Client: The target is a DUF2141 domain-containing protein, with this sequence: MEQHLRFRTRLLIRIFLASTMVALATHYASAADLTIHVINENNSSGVAFISVQPASEANSFPRGKAIYNKKMAMIPHSKAKFTIKDIPSGAYAVSAFLDINNNQKLDMNLIGAPTEPYGFSNDARGLFGPPEFTDAAFIIKKDTMRNRHTIKIY

The starting minibinder is: NEAIKELLEIQAEITQQQIHQAWYLIMFYAWMIENGDEENKEEYKEQMEKAEKRYKKLLKRQKRLFQQLLALVEDEDEEEAAEIRALLKKVDKQ

Modelled complex:
Amino acid sequence: MEQHLRFRTRLLIRIFLASTMVALATHYASAADLTIHVINENNSSGVAFISVQPASEANSFPRGKAIYNKKMAMIPHSKAKFTIKDIPSGAYAVSAFLDINNNQKLDMNLIGAPTEPYGFSNDARGLFGPPEFTDAAFIIKKDTMRNRHTIKIY
Amino acid sequence: NEAIKELLEIQAEITQQQIHQAWYLIMFYAWMIENGDEENKEEYKEQMEKAEKRYKKLLKRQKRLFQQLLALVEDEDEEEAAEIRALLKKVDKQ
């Protein structure tokens, strides 16, 4: 009888520790939600093309593979938001551009055409090209932290 | 020589707008290659390649314009010369 109790006690401790290890592992593997606020500060209507790229694509930013792409219509001076669920923790950058010409084509023929509207996370901008990933980058942490970022298109 | 400087500044400003349009177009077609209509993918690739070639040519032109501006001001205005040297460094890093 005493050996049976010791055996069952040892087994329950092993099951409990295994359950704790699994719960801890799944907790570390959990991702966070990312909420992106998009603000069209431009005077034009258009379709916003939005991409979220991970740090693994930093060398090809903003042209690399995205973990999330979104296309949305926006009117002048409008605001929109969306939430991406279950994004792994890490560094990311957001790029956005507003296609104001012919519903999805950029027209290089316009003389004196206004600068095509765009935006990046952290309000990052480059002088002779897009900003570097590191300037636009932000860190996504577990859902105990706020992961909200604003992209101003202008 | 003030007229020449003004002309070069206008040319640099126009070139800057063209640089913006070229890399914006690269970004647009890169997005369309990944997310657009499959039947147009080859056209998107061709347009992106054209935009990339144009972007590289425009960067070289902008560098030459800044070098010409620097030559006009470096003995006259050190503050402006320092600004142009900083722009040259940034263009060279592209």

Consultant: All the structures and changes in binding discussed here are computed predictions, not measurements.

Client: What does L25T do in the binder's first helix?

Consultant: It is predicted to leave binding about the same, so the starting design remains the reference. Leu25 touches the target's Leu106 and Met108, whereas the shorter threonine keeps only Leu106. New contacts elsewhere, including a hydrogen bond from binder Tyr44 to target Gln104, may offset the loss.

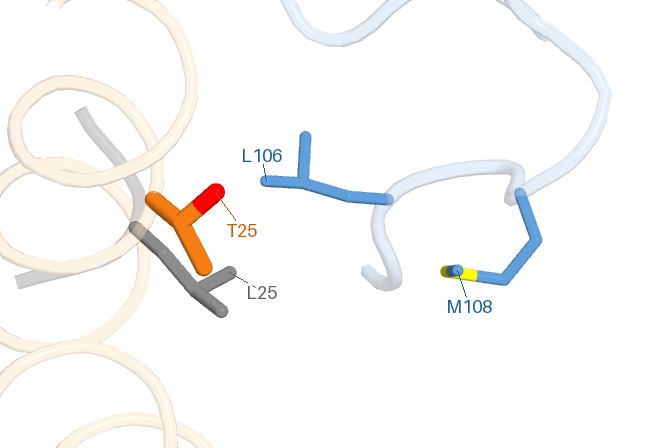
L25T beside target Leu106 and Met108, with the old side chain gray, the new one orange and target residues blue. These views use one predicted model apiece and draw its polar contacts as dashes; the discussion ignores those that don't recur across predictions.

Client: What about Y24M, next door?

Consultant: This mutation is predicted to strengthen binding, and the candidate becomes the reference. Tyr24 lies against target Phe97, Leu106, Glu116 and Tyr118 and hydrogen-bonds to the backbone of Leu98. Methionine gives up that bond and Leu106 but keeps the rest, while binder Gln62 gains contact with target Phe128. A flexible side chain may settle more easily here, though the contacts do not clearly explain the gain.

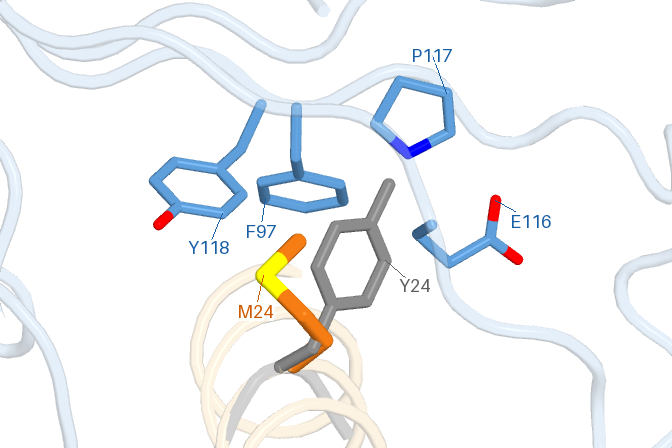
Y24M near target Phe97, Glu116, Pro117 and Tyr118, with the old binder laid onto the new pose.

Client: How does R54L fare in the second helix?

Consultant: Predicted binding hardly moves, and the mutation is not kept. Arg54 has no consistent partner, while leucine reaches the target's Leu106. Pairing nonpolar side chains is chemically reasonable, but an added contact need not bring a net benefit.

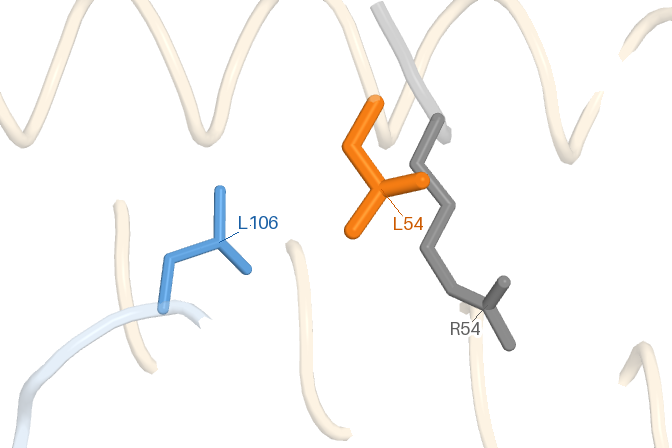
R54L beside target Leu106.

Client: And Q16H, in the first helix?

Consultant: It is predicted to weaken binding, so Gln16 stays. Both residues hydrogen-bond to the backbone of target Leu127 and touch Phe128. Elsewhere, binder Gln94 loses its hydrogen bond to the backbone of target Gly129. The stiffer ring may shift the surrounding fit, but the contacts at position 16 alone offer no explanation.

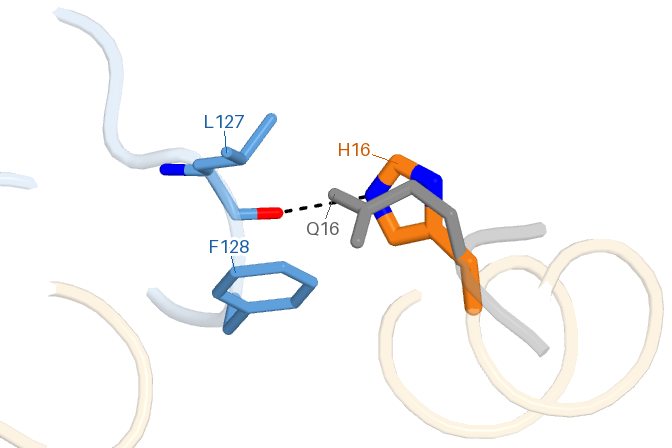
Q16H with target Leu127 and Phe128.

Client: What happens when E9K reverses a charge earlier in that helix?

Consultant: No appreciable change in binding is predicted, and the reference stands. Neither glutamate nor lysine makes lasting contact with the target. Binder Trp31 regains a hydrogen bond to target Asn69 that disappears with Y24M, without evident benefit.

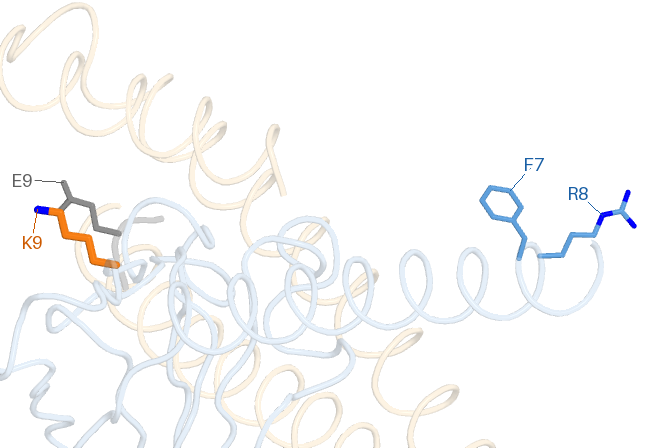
E9K with target Phe7 and Arg8.

Client: And E9L, at the same position?

Consultant: Leucine is predicted to weaken binding, so Glu9 is retained. It has no steady target partner either, leaving the result unexplained by contacts. Since both charged residues are tolerated, the position may simply prefer a polar side chain.

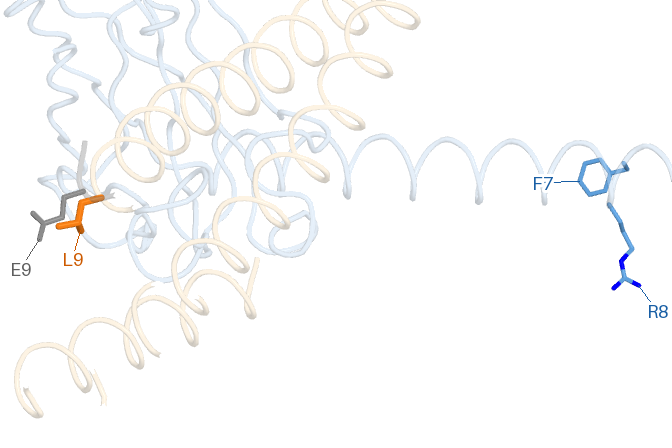
E9L with target Phe7 and Arg8.

Client: What does W23F do, further along the first helix?

Consultant: The prediction is weaker binding, and the candidate is set aside. Trp23 spans the target's Tyr118, Phe120, Gly129 and Pro130. Phenylalanine keeps Gly129 and Pro130 and picks up Pro62, but loses Tyr118 and Phe120. Binder Gln94 also loses its bond to target Gly129. The phenyl ring seems to sit differently, and losing Tyr118 may be part of the cost.

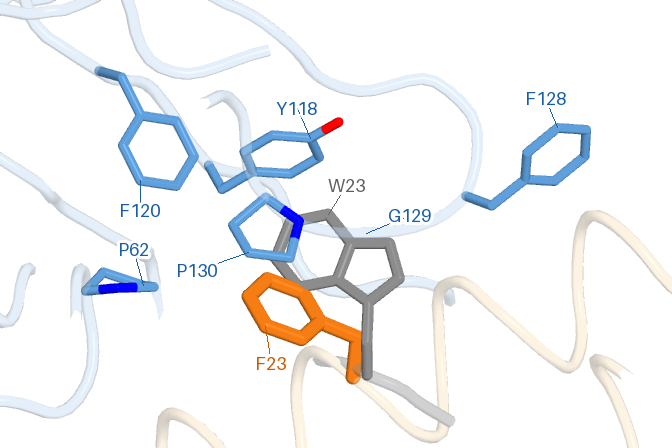
W23F among target Pro62, Tyr118, Phe120, Phe128, Gly129 and Pro130.

Client: Suppose M24Y and L25Y in the first helix come together with R54M and Y55W in the second?

Consultant: Together they are predicted to strengthen binding, and all four enter the reference. Restored Tyr24 recovers its hydrogen bond to the backbone of target Leu98. Tyr25 reaches target Leu106, whereas Leu25 has no stable contact in the previous reference. Met54 just grazes target Met108, replacing an unengaged arginine. Trp55 preserves the tyrosine's bond to the backbone of target Phe128 but rests against Gly129, while binder Leu59 now meets Phe128.

Larger aromatic side chains may cover these target loops better, but no single mutation can take the credit. Nor does this show that tyrosine beats methionine at position 24.

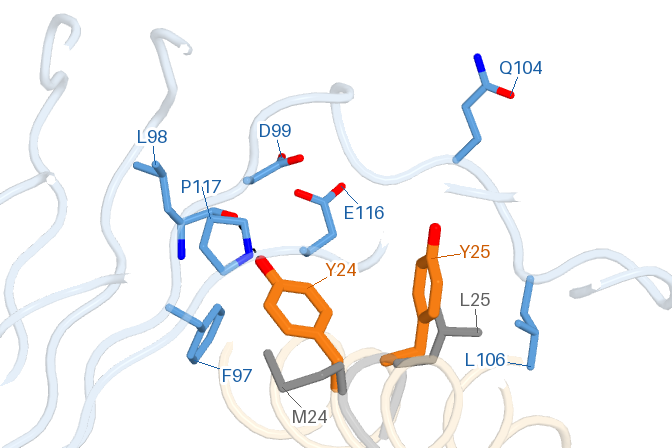
M24Y and L25Y near target Phe97, Leu98, Leu106 and Glu116.

Client: On that background, what about W23I?

Consultant: Isoleucine is predicted to strengthen binding and is carried forward. It keeps the tryptophan's contacts with target Tyr118, Gly129 and Pro130, giving up Phe120. Neighboring binder Tyr24 gains target Pro117 and Tyr118, and binder Met32 replaces Phe28 against target Phe49.

Phenylalanine and isoleucine both lose Phe120, but only isoleucine holds Tyr118. That suggests shape matters more than bulk, with a compact, branched residue perhaps letting its neighbor settle closer. The backgrounds differ, however, so the comparison is imperfect.

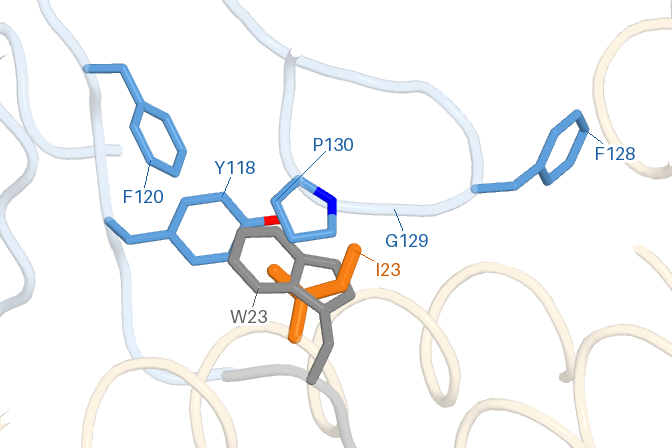
W23I among target Tyr118, Phe120, Phe128, Gly129 and Pro130.

Client: How does M54L compare, in the second helix?

Consultant: It comes out about level in predicted binding, so Met54 remains. In the current reference, methionine lies against target Leu106 and Met108, and leucine does the same. This nonpolar patch appears to accept either shape.

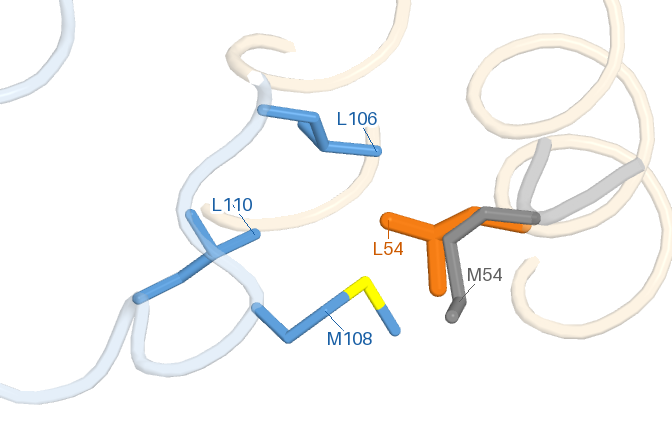
M54L beside target Leu106, Met108 and Leu110.

Client: What about Y25R, L59Q, L87M and K90S, spread over all three helices?

Consultant: This combination is predicted to weaken binding and is not adopted. Arg25 still touches target Leu106 but loses the tyrosine's packing and backbone hydrogen bond with Lys105. In the reference, binder Leu59, Leu87 and Lys90 all meet target Phe128. Now Gln59 only brushes it, Met87 shifts to target Leu127, and Ser90 scarcely reaches that leucine.

Binder Gln16 also loses Phe128, and binder Trp31 loses its bond to target Ser51. Uncovering the Phe128 ring is a plausible cost, though the mutations' effects cannot be separated.

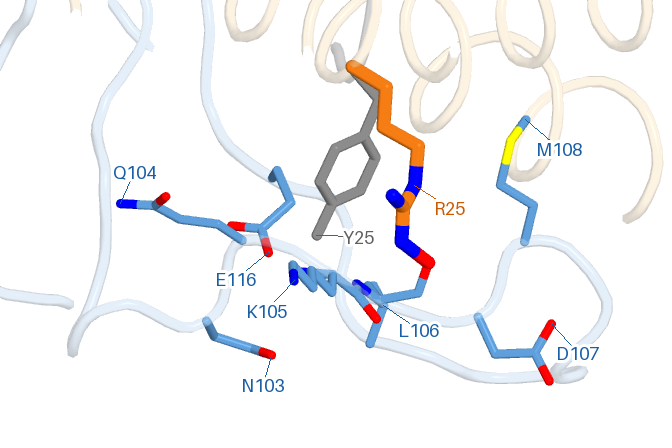
Y25R near target Gln104, Lys105, Leu106 and Met108.

Client: What does Q17D do in the first helix?

Consultant: Binding is expected to stay much the same, and Gln17 is kept. Its glancing contact with target Thr115 gives way to a salt bridge between aspartate and target Arg14. Charged groups must shed water to pair, which may cancel the attraction.

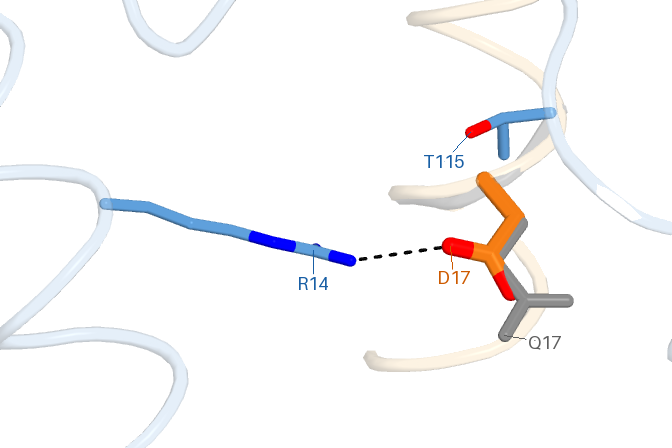
Q17D with target Arg14 and Thr115, with the old binder laid onto the new pose.

Client: And H20T, I26Y and Y29W in the first helix, with W55T in the second?

Consultant: These are predicted to weaken binding greatly, so the reference is unchanged. The candidate cannot be placed reliably on the target, leaving only the old contacts to interpret. Binder His20 touches target Thr115 and hydrogen-bonds to Tyr118, while binder Ile26 meets target Arg63. Binder Tyr29 bonds to the target backbone at Gln104 and Lys105, and binder Trp55 covers the loop from Phe128 to Pro130.

The threonines may be too short, tyrosine too bulky at 26, and tryptophan unable to replace the hydroxyl at 29. Which matters most is unresolved.

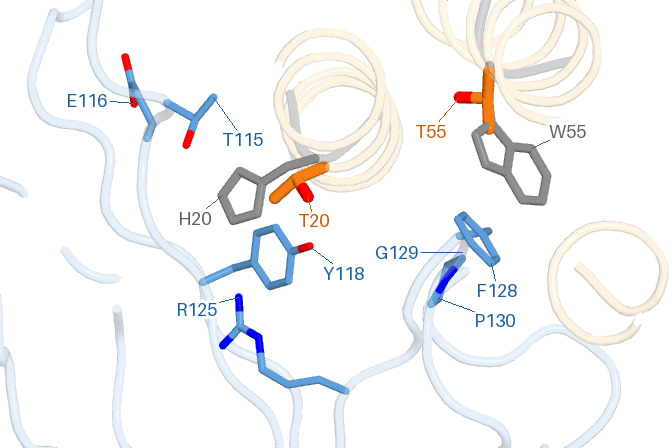
H20T and W55T near target Thr115, Tyr118, Phe128 and Pro130, with the candidate laid onto the reference pose.

Client: What about K90E alone, in the third helix?

Consultant: The charge reversal is essentially neutral for predicted binding, and Lys90 stays. Lysine rests against target Phe128, and glutamate keeps that contact while adding Leu127. The carbon portion of the side chain probably matters more here than its charge.

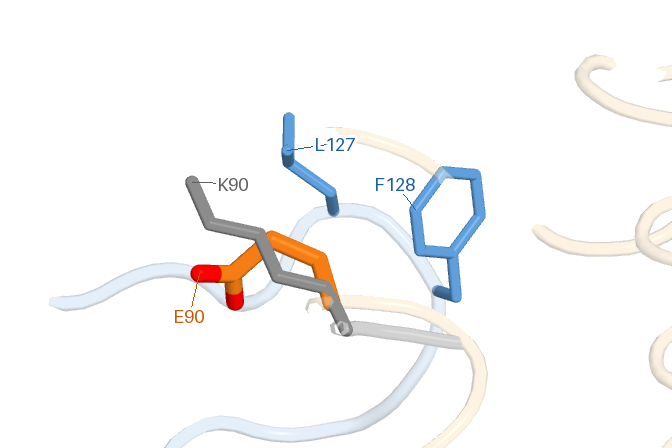
K90E beside target Leu127 and Phe128.

Client: How do I23A, M27N, F28M and M32F fare together in the first helix?

Consultant: Much weaker binding is predicted, and none is kept. No trustworthy bound arrangement emerges, so the new contacts are unknown. In the reference, binder Ile23, Met27, Phe28 and Met32 form a nonpolar strip over the target's Phe49, Phe97, Tyr118 and Phe120. Alanine shortens one side chain, asparagine puts a polar amide among aromatic rings, and the other mutations reshape the strip. Disrupted packing is a reasonable inference, but no one mutation can be blamed.

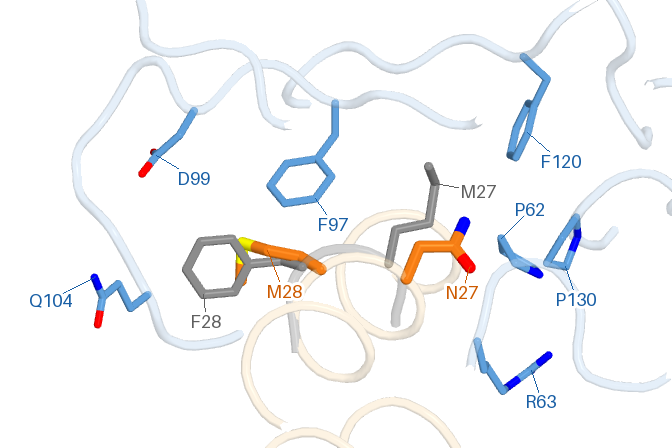
M27N and F28M near target Phe97, Gln104 and Phe120, with the candidate laid onto the reference pose.

Client: Which design comes out best overall?

Consultant: The one carrying W23I, L25Y, R54M and Y55W, with position 24 back at its original tyrosine. It is predicted to bind far more strongly than the starting design, and its interface is modelled with confidence.

Its sequence is: NEAIKELLEIQAEITQQQIHQAIYYIMFYAWMIENGDEENKEEYKEQMEKAEKMWKKLLKRQKRLFQQLLALVEDEDEEEAAEIRALLKKVDKQ

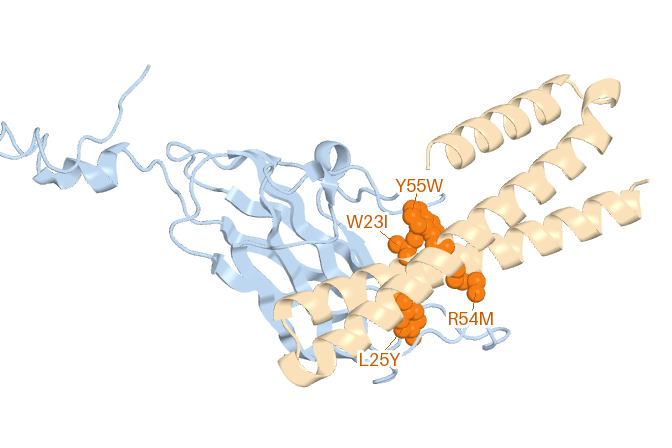
The whole final complex, with the target pale blue, the binder pale orange and side chains that differ from the start as orange spheres.

Client: So what does this target want from a binder?

Consultant: The predictions favor a first helix that lays nonpolar side chains over the target's Phe49, Phe97, Tyr118 and Phe120. On the binder, that means compact isoleucine at 23, tyrosine or methionine at 24, and Met27, Phe28, Trp31 and Met32. Hydrogen-bonding rings border this strip: binder His20 pairs with target Tyr118, and binder Tyr25 and Tyr29 with the target backbone around Lys105.

They also favor enclosing target Phe128 with binder Ile19, Leu59, Phe66, Leu87 and Val91, while binder Gln16 and Trp55 bond to that loop's backbone. Support for many of these residues comes only from modelled contacts or grouped mutations.

Binder position 54 accepts methionine or leucine, 17 accepts glutamine or aspartate, and 9 and 90 take either charge. The predictions disfavor phenylalanine at 23, histidine at 16 and leucine at 9, along with combinations that put small or polar residues into the nonpolar strip or around target Phe128.